The surface this antibody Fv covers is a largely helical patch of a four helix bundle protein, where acidic and basic side chains lie among nonpolar ones. All structures and binding effects described here are computed, and none has been measured.

Target sequence: MKSLMQDKSYAFAVRIVKLSKYLNENKEFVLSKQLLRSGTAVGALLREAEFAQSTADFISKQSIALKEANETIYWLDLLHDTDYLESKLFESIVADCKELVAMLISSIKKLKNKK

Starting antibody: VH: EVQLVESGGGLVQPGGSLRLSCAASGFTFSSFNMNWVRQAPGKGLEWVGEIRIYSGIITTHYAESVKGRFTISRDDSKNSLYLQMNSLKTEDTAVYYCAREIFIDLGYLIRDLGFDPWGQGTTVTVSS VL: DIVMTQTPLSLSVTPGQPASISCKSSQSIKSLKGRSRLNWVLQKPGQSPQRLIYEASTRASGVPDRFSGSGSGTDFTLKISRVEAEDVGVYYCMQGIDLETFGQGTKLEIK

Here is the predicted structure of the unmutated complex.
């Protein structure tokens, strides 16, 4: 089944690419690259997990995706606190990322508790 | 026909509490950010606070004059917005309006088109 | 907090004559794309406020074309090309970039 988490992480990646382009237009080239890498890595890792060699490998890939989602929140916080990202846009984007964090945490817990 | 109707206003003594309600109809209430705005007698409009919802996550923001005393909440199953007012002061005397924020999220850009509609208002009087 | 300053605070206009109201913000209220989050709100006597103009220059549905908004960044103007009796009320500017704050209001009266 194509997962809701895969769909949402891809939509988030598209949003991050577009935001990175707008940051570049505003001459922010350094933090935007960090945001782009971490924000798009979430969905990419979930695609890699489709071909995981074991349950342990699958959990490992989701755990790395969780790390990237958390790092993305850090870059969004920093961009906001340095006035590159206005409050309403920041809250909207960070909410999408926090949803992915919550979904990943729940998925990893279920996989670790599977009997 | 989009409609907002406030209720729960009245007379209260300083230090008292009051809860205002705003009943919404004619739109998908759960999809919209909502605001409270007040107007003291003979004075201008003053923003009180807002409740935002993005991807199922709720955040609230308040004017400094009410922070710590007022709490905004929503019950989407009842299409209702609430304002809990505690530790009321005479300067809280006002007509209180609820308002729907018209908001378009294009992903990388937010278009905030202001408040539409506004409710009819409910009067709160705080006096000894 | 972003402070919104309106001038004048009161305006008395002969019907058919133009009116102009200024609103200045203490800092830029432009979004990332360059749109200014400036709203004009009208409160007619005894009524609830109503949306008039959003994004500095776009008229809300049902607003006559004699109302126009202009400006960007920090300096904004609302113009009424020919004031009519139904235009009486208090006009507020409101910014929506960082929380919401209102100007003091401009009372428009017919002379």
């Amino acid at each position: 089944m194509k997962s809701l988490m895969q769909d949402k992480s891809y939509a988030f990646a598209v949003r991050i690419v577009k935001l990175s382009k707008y940051l570049n237009e505003n001459k922010e080239f350094v933090l935007s690259k960090q945001l782009l890498r971490s924000g798009t890595a979430v969905g990419a890792l979930l695609r890699e997990a489709e071909f995981a060699q074991s349950t342990a490998d699958f959990i490992s890939k989701q755990s790395i995706a969780l790390k990237e989602a958390n790092e993305t929140i850090y870059w969004l916080d920093l961009l906001h606190d340095t006035d590159y990202l206005e409050s309403k846009l920041f809250e909207s984007i960070v909410a999408d990322c926090k949803e992915l964090v919550a979904m990943l945490i729940s998925s990893i817990k279920k996989l670790k508790n599977k009997k | 026909e989009v409609q907002l109707v406030e209720s729960g206003g009245g007379l209260v003594q300083p230090g008292g509490s009051l809860r205002l309600s705003c009943a919404a109809s004619g739109f998908t209430f759960s999809s919209f950010n909502m605001n409270w705005v007040r107007q003291a007698p003979g004075k201008g409009l003053e923003w009180v606070g807002e409740i935002r919802i993005y991807s199922g996550i709720i955040t609230t923001h308040y004017a400094e004059s009410v922070k710590g005393r007022f709490t905004i909440s929503r019950d989407d199953s009842k299409n209702s917005l609430y304002l809990q007012m505690n530790s009321l002061k005479t300067e809280d005397t006002a007509v209180y309006y609820c308002a729907r924020e018209i908001f378009i999220d294009l992903g990388y850009l937010i278009r905030d088109l202001g408040f539409d509609p506004w409710g009819q208002g409910t009067t709160v009087t705080v006096s000894s | 907090d972003i402070v919104m300053t309106q001038t004048p605070l009161s305006l008395s206009v002969t019907p058919g004559q133009p009116a102009s109201i200024s609103c200045k913000s203490s800092q830029s209220i432009k979004s990332l794309k360059g749109r200014s989050r400036l709203n004009w709100v009208l409160q007619k006597p005894g009524q609830s406020p109503q949306r008039l103009i959003y994004e500095a220059s776009t008229r809300a549905s049902g607003v006559p074309d004699r109302f126009s908004g202009s400006g960007s960044g920090t300096d904004f103007t609302l113009k009424i090309s020919r004031v009519e009796a139904e235009d009486v009320g208090v006009y507020y500017c409101m910014q929506g970039i960082d929380l919401e704050t209102f100007g003091q209001g401009t009372k428009l009266e017919i002379k």

Antibody residues are marked HC for heavy chain or LC for light chain and numbered sequentially along each chain. Unmarked residues belong to the target. Each mutant is built on and compared with the current lead, initially the starting antibody.

How does LC G96S affect the predicted favourability of binding? It is essentially unaffected. This CDR-L3 glycine makes a backbone hydrogen bond to K88, which serine preserves. Elsewhere, LC L32 gains contact with E86 and HC T59 loses its hydrogen bond to E91, with no clear net effect.

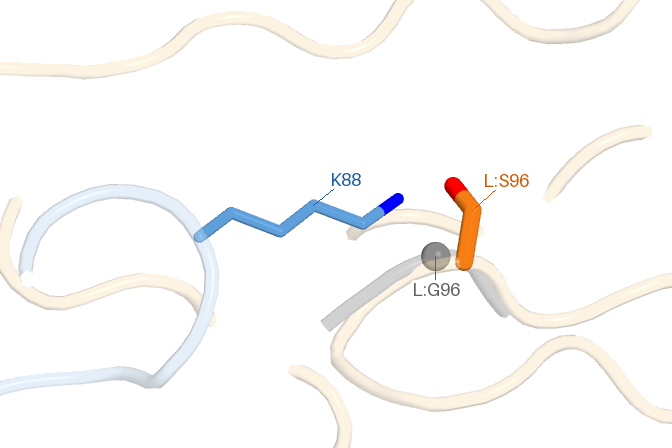
LC G96S beside K88, with the old residue in gray, the new in orange and the target in blue. Throughout, dashed lines are the polar contacts of just the one model drawn; only those that persist from model to model count as bonds in the text.

Is LC I97Y a gain, a loss or a wash? A predicted wash. Isoleucine in CDR-L3 rests against E86, whereas tyrosine only grazes it. That packing apparently contributes little.

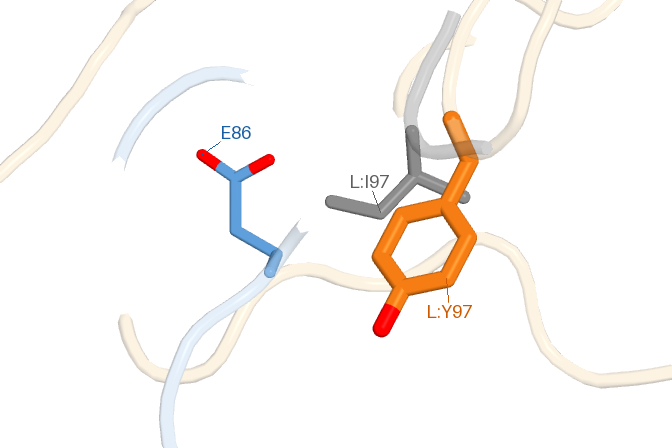
LC I97Y beside target E86.

Does HC Y54D damage binding to the target? It does; modelled binding suffers. The CDR-H2 tyrosine lies against E91 and S92. The mutant cannot be placed reliably, so its contacts are unknown, but removing a broad ring and putting negative charge near E91 are both plausible costs.

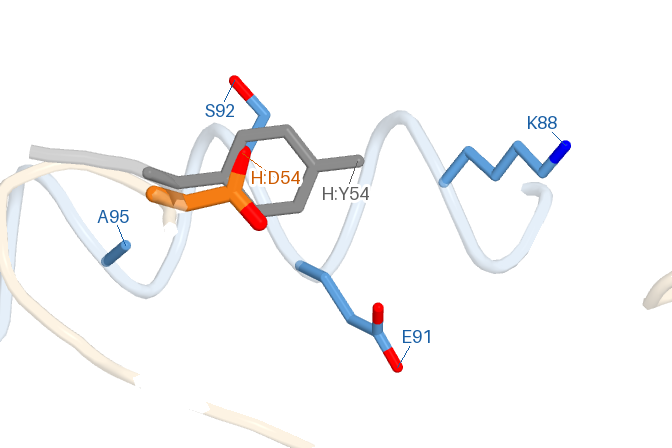
HC Y54D with target K88, E91, S92 and A95.

What does HC L109M do to computed affinity? It leaves it about the same. Leucine and methionine alike only brush L89 from this CDR-H3 position. LC L32 and LC K33 gain backbone hydrogen bonds to Y22, without evident benefit.

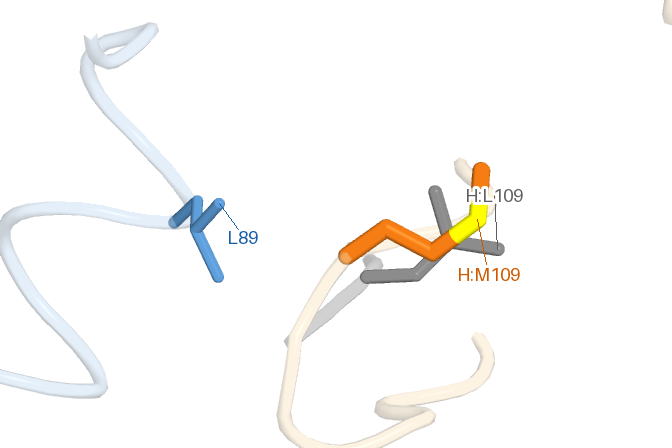
HC L109M near target L89.

A quick check on LC R37H: gain, loss or wash? A wash, by prediction. Arginine in CDR-L1 forms a salt bridge with E86, which the shorter, mostly neutral histidine hardly reaches. The contacts do not explain why losing this charge pair is tolerated.

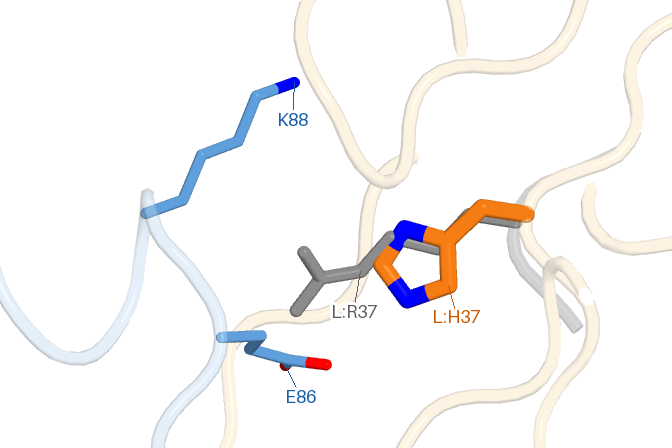
LC R37H with target E86 and K88.

Does HC S55K harm binding? Yes, binding is predicted to weaken. The small CDR-H2 serine sits against A95 and hydrogen bonds to D96. Lysine might seem a good partner for that acid, yet the mutant has no dependable pose. Its long side chain may not fit so close to the helix.

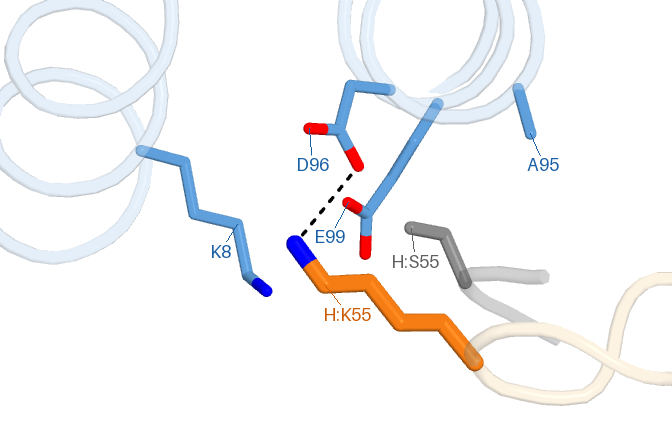
HC S55K with target K8, A95, D96 and E99.

How does predicted affinity respond to HC D112E? It holds steady. Either acid at this CDR-H3 position forms a salt bridge with K88. The longer glutamate also packs against that lysine, while the backbone hydrogen bond from LC G96 is lost. Keeping the charge seems to matter more than exact length.

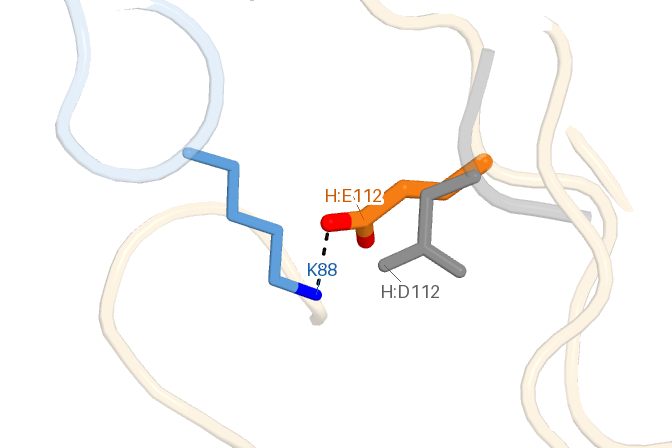
HC D112E beside target K88.

Does LC K33W bring a gain, a loss or neither? Neither, in the model. The CDR-L1 lysine packs against Y22 and hydrogen bonds to it. Tryptophan gives up the bond but touches both Y22 and L89, perhaps an even trade of polar for nonpolar contact.

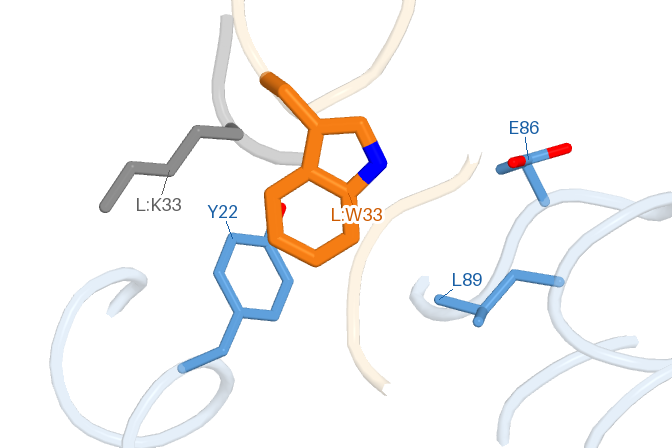
LC K33W with target Y22, E86 and L89.

Is HC S55F damaging? It is; predicted binding suffers greatly. Phenylalanine has no hydroxyl to offer D96 and needs much more room than serine beside A95. Crowding would fit the lysine result too, although no trustworthy pose is available to confirm it.

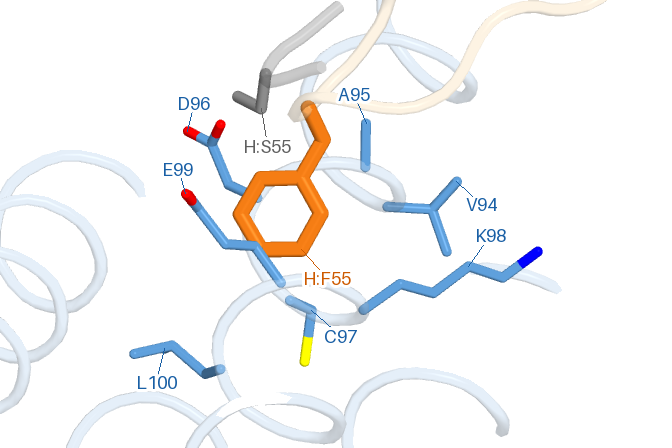
HC S55F laid onto the current lead's pose, with target V94 through L100.

How is the computed favourability of binding affected by HC E101P? It hardly moves. The CDR-H3 glutamate forms a salt bridge with K88, whereas proline makes no lasting target contact. HC D112 and LC E100 also pair with K88, which may make this acid dispensable.

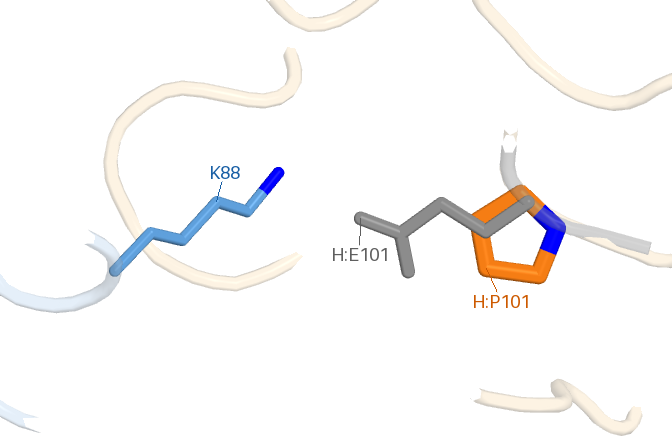
HC E101P near target K88.

Gain, loss or wash for LC S31T? A predicted gain, and this mutant becomes the current lead. Neither serine nor threonine at this CDR-L1 position touches the target consistently, so the contacts offer no explanation. Threonine's branched side chain might help settle the loop.

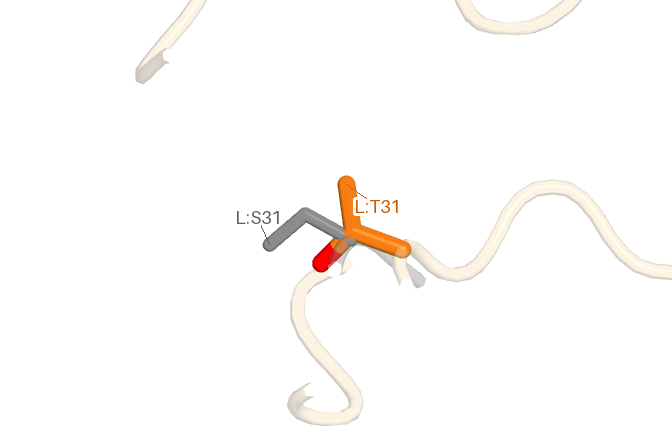
LC S31T, with no target residue close enough to draw.

Does LC R37Q impair binding? It does; computed affinity falls. In the current lead, arginine packs against E86 and forms a salt bridge with it, despite lying near the positive K88. Glutamine makes no stable contact. Losing E86 probably outweighs any relief from repulsion, though histidine, which still grazed E86, was tolerated in the starting antibody.

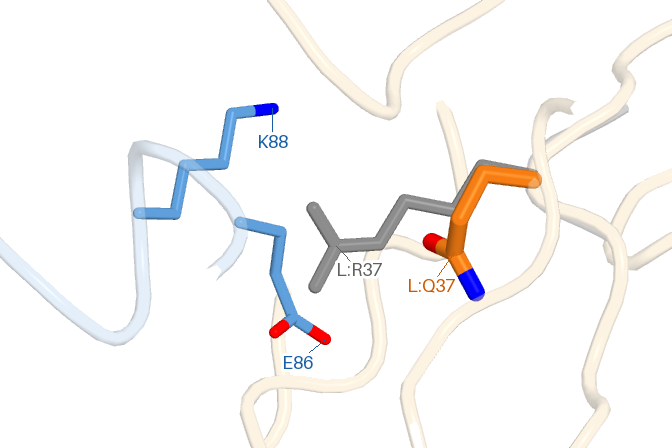
LC R37Q with target E86 and K88.

Which way does LC K33G move the predicted favourability of binding? It goes up, and the substitution joins LC S31T in the current lead. Glycine keeps a backbone hydrogen bond to Y22 but gives up lysine's packing there and its salt bridge with E25. HC Y108 gains contact with L19, while LC G96 loses its bond to K88. Since lysine and tryptophan fared alike, the benefit may come from glycine's small size or backbone freedom letting nearby loops sit better.

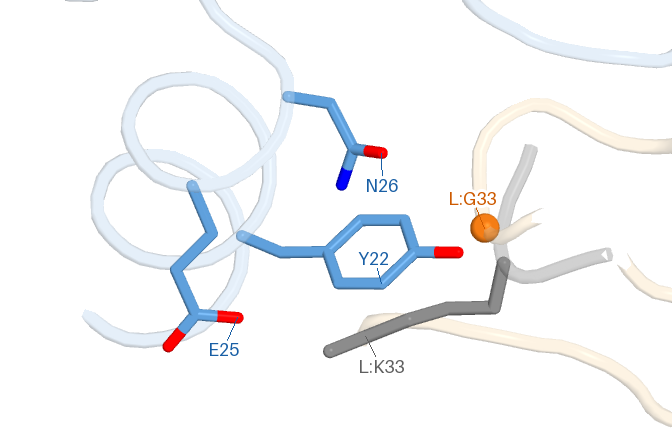
LC K33G with target Y22, E25 and N26.

Is HC T59H a gain, a loss or a wash? A computed wash. Threonine in CDR-H2 both touches E91 and hydrogen bonds to it, and histidine keeps only the packing. LC G96 regains its bond to K88, but HC R52 now lies near that like charge and loses a hydrogen bond to S87, and HC D105 loses one to S92. Together these shifts appear to matter little.

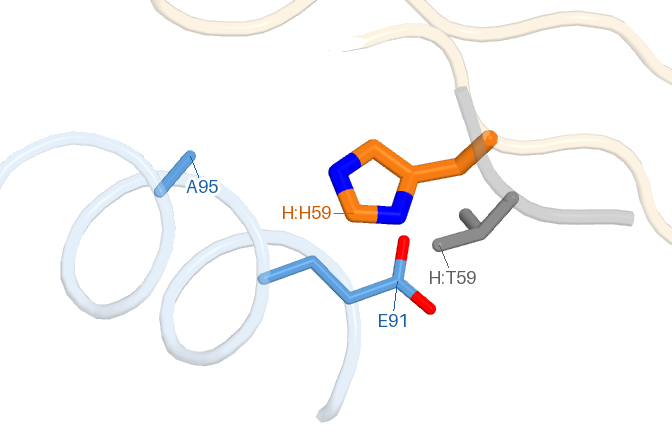
HC T59H with target E91 and A95.

Does LC R37N hurt binding? Yes, modelled binding weakens. Asparagine retains neither arginine's salt bridge nor its packing with E86, and LC I97 also loses touch with that residue. LC L32 gains a backbone hydrogen bond to Y22, while HC R52 comes near K88. As with glutamine, a neutral amide seems unable to hold E86.

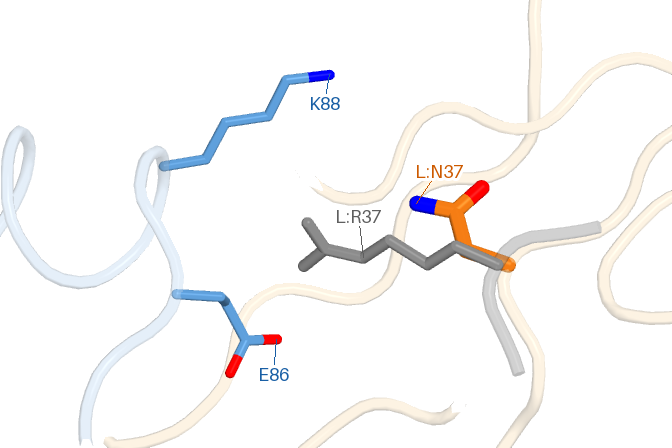
LC R37N with target E86 and K88.

How does HC T59I affect expected affinity? It rises, and the substitution is carried into the current lead. Isoleucine packs against E91 without threonine's hydrogen bond, while HC Y54 now bonds to E91 and touches A95. HC R52 loses its S87 bond and E91 packing and nears K88, and HC S55 loses contact with A95. Histidine also packed against E91 without helping, so isoleucine's branched, nonpolar shape or the added HC Y54 contacts may make the difference.

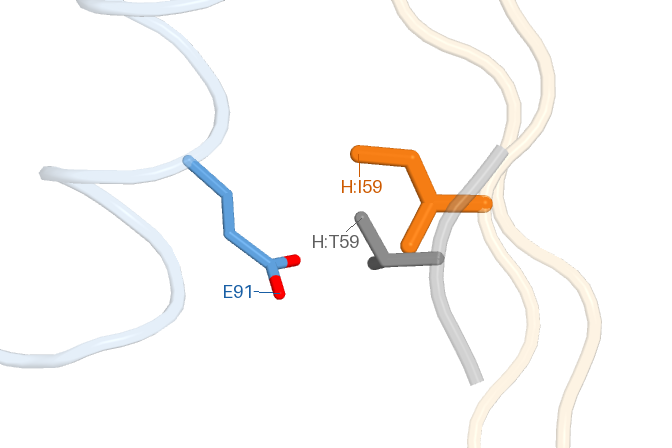
HC T59I beside target E91.

On this background, is HC S55F a gain, a loss or a wash? A predicted loss. Serine's hydrogen bond to D96 disappears, and phenylalanine leans against K8 instead. The new contact apparently cannot replace a small polar group close to the helix.

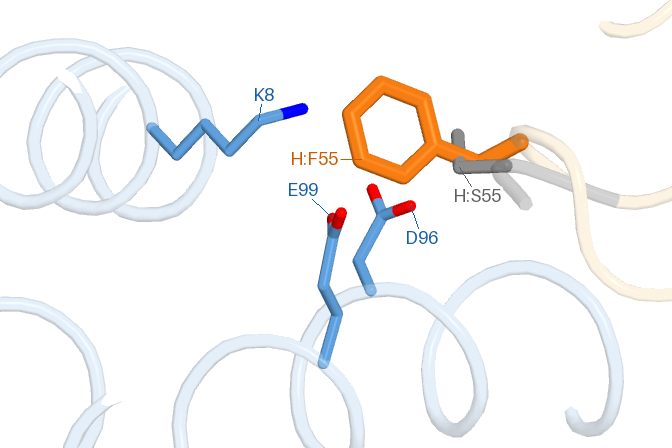
HC S55F with target K8, D96 and E99.

The best design of the series combines LC S31T, LC K33G and HC T59I. It is predicted to bind far better than the starting antibody, with moderate confidence in the modelled interface.

Its sequence: VH: EVQLVESGGGLVQPGGSLRLSCAASGFTFSSFNMNWVRQAPGKGLEWVGEIRIYSGIIITHYAESVKGRFTISRDDSKNSLYLQMNSLKTEDTAVYYCAREIFIDLGYLIRDLGFDPWGQGTTVTVSS VL: DIVMTQTPLSLSVTPGQPASISCKSSQSIKTLGGRSRLNWVLQKPGQSPQRLIYEASTRASGVPDRFSGSGSGTDFTLKISRVEAEDVGVYYCMQGIDLETFGQGTKLEIK

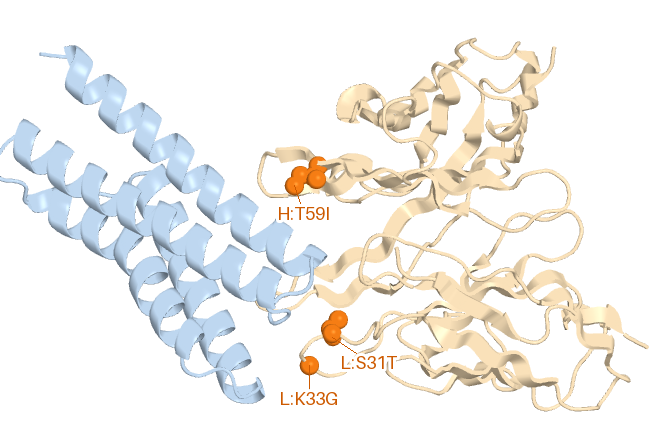
The final complex, with the target in pale blue, the antibody in pale orange and the substituted positions as orange spheres.

The predictions favour a binder that matches this surface's charges. HC E101, HC D112 and LC E100 surround K88 with acids, although HC E101 alone can be spared in the starting antibody. HC D105 pairs with R15, HC R52 with E91 and LC R37 with E86. Between these pairs, aromatic and aliphatic side chains cover the helices: HC Y108 lies on K18, L19 and Y22, HC I110 on K88 and L89, and HC Y54 on E91, S92 and A95.

Among the residues compared, the predictions prefer a small hydroxyl side chain at HC 55 facing D96, isoleucine at HC 59 against E91, and threonine at LC 31 with glycine at LC 33 in the loop beside Y22. They argue against long or bulky side chains at HC 55, an acid in place of the ring at HC 54, and neutral amides in place of the arginine at LC 37.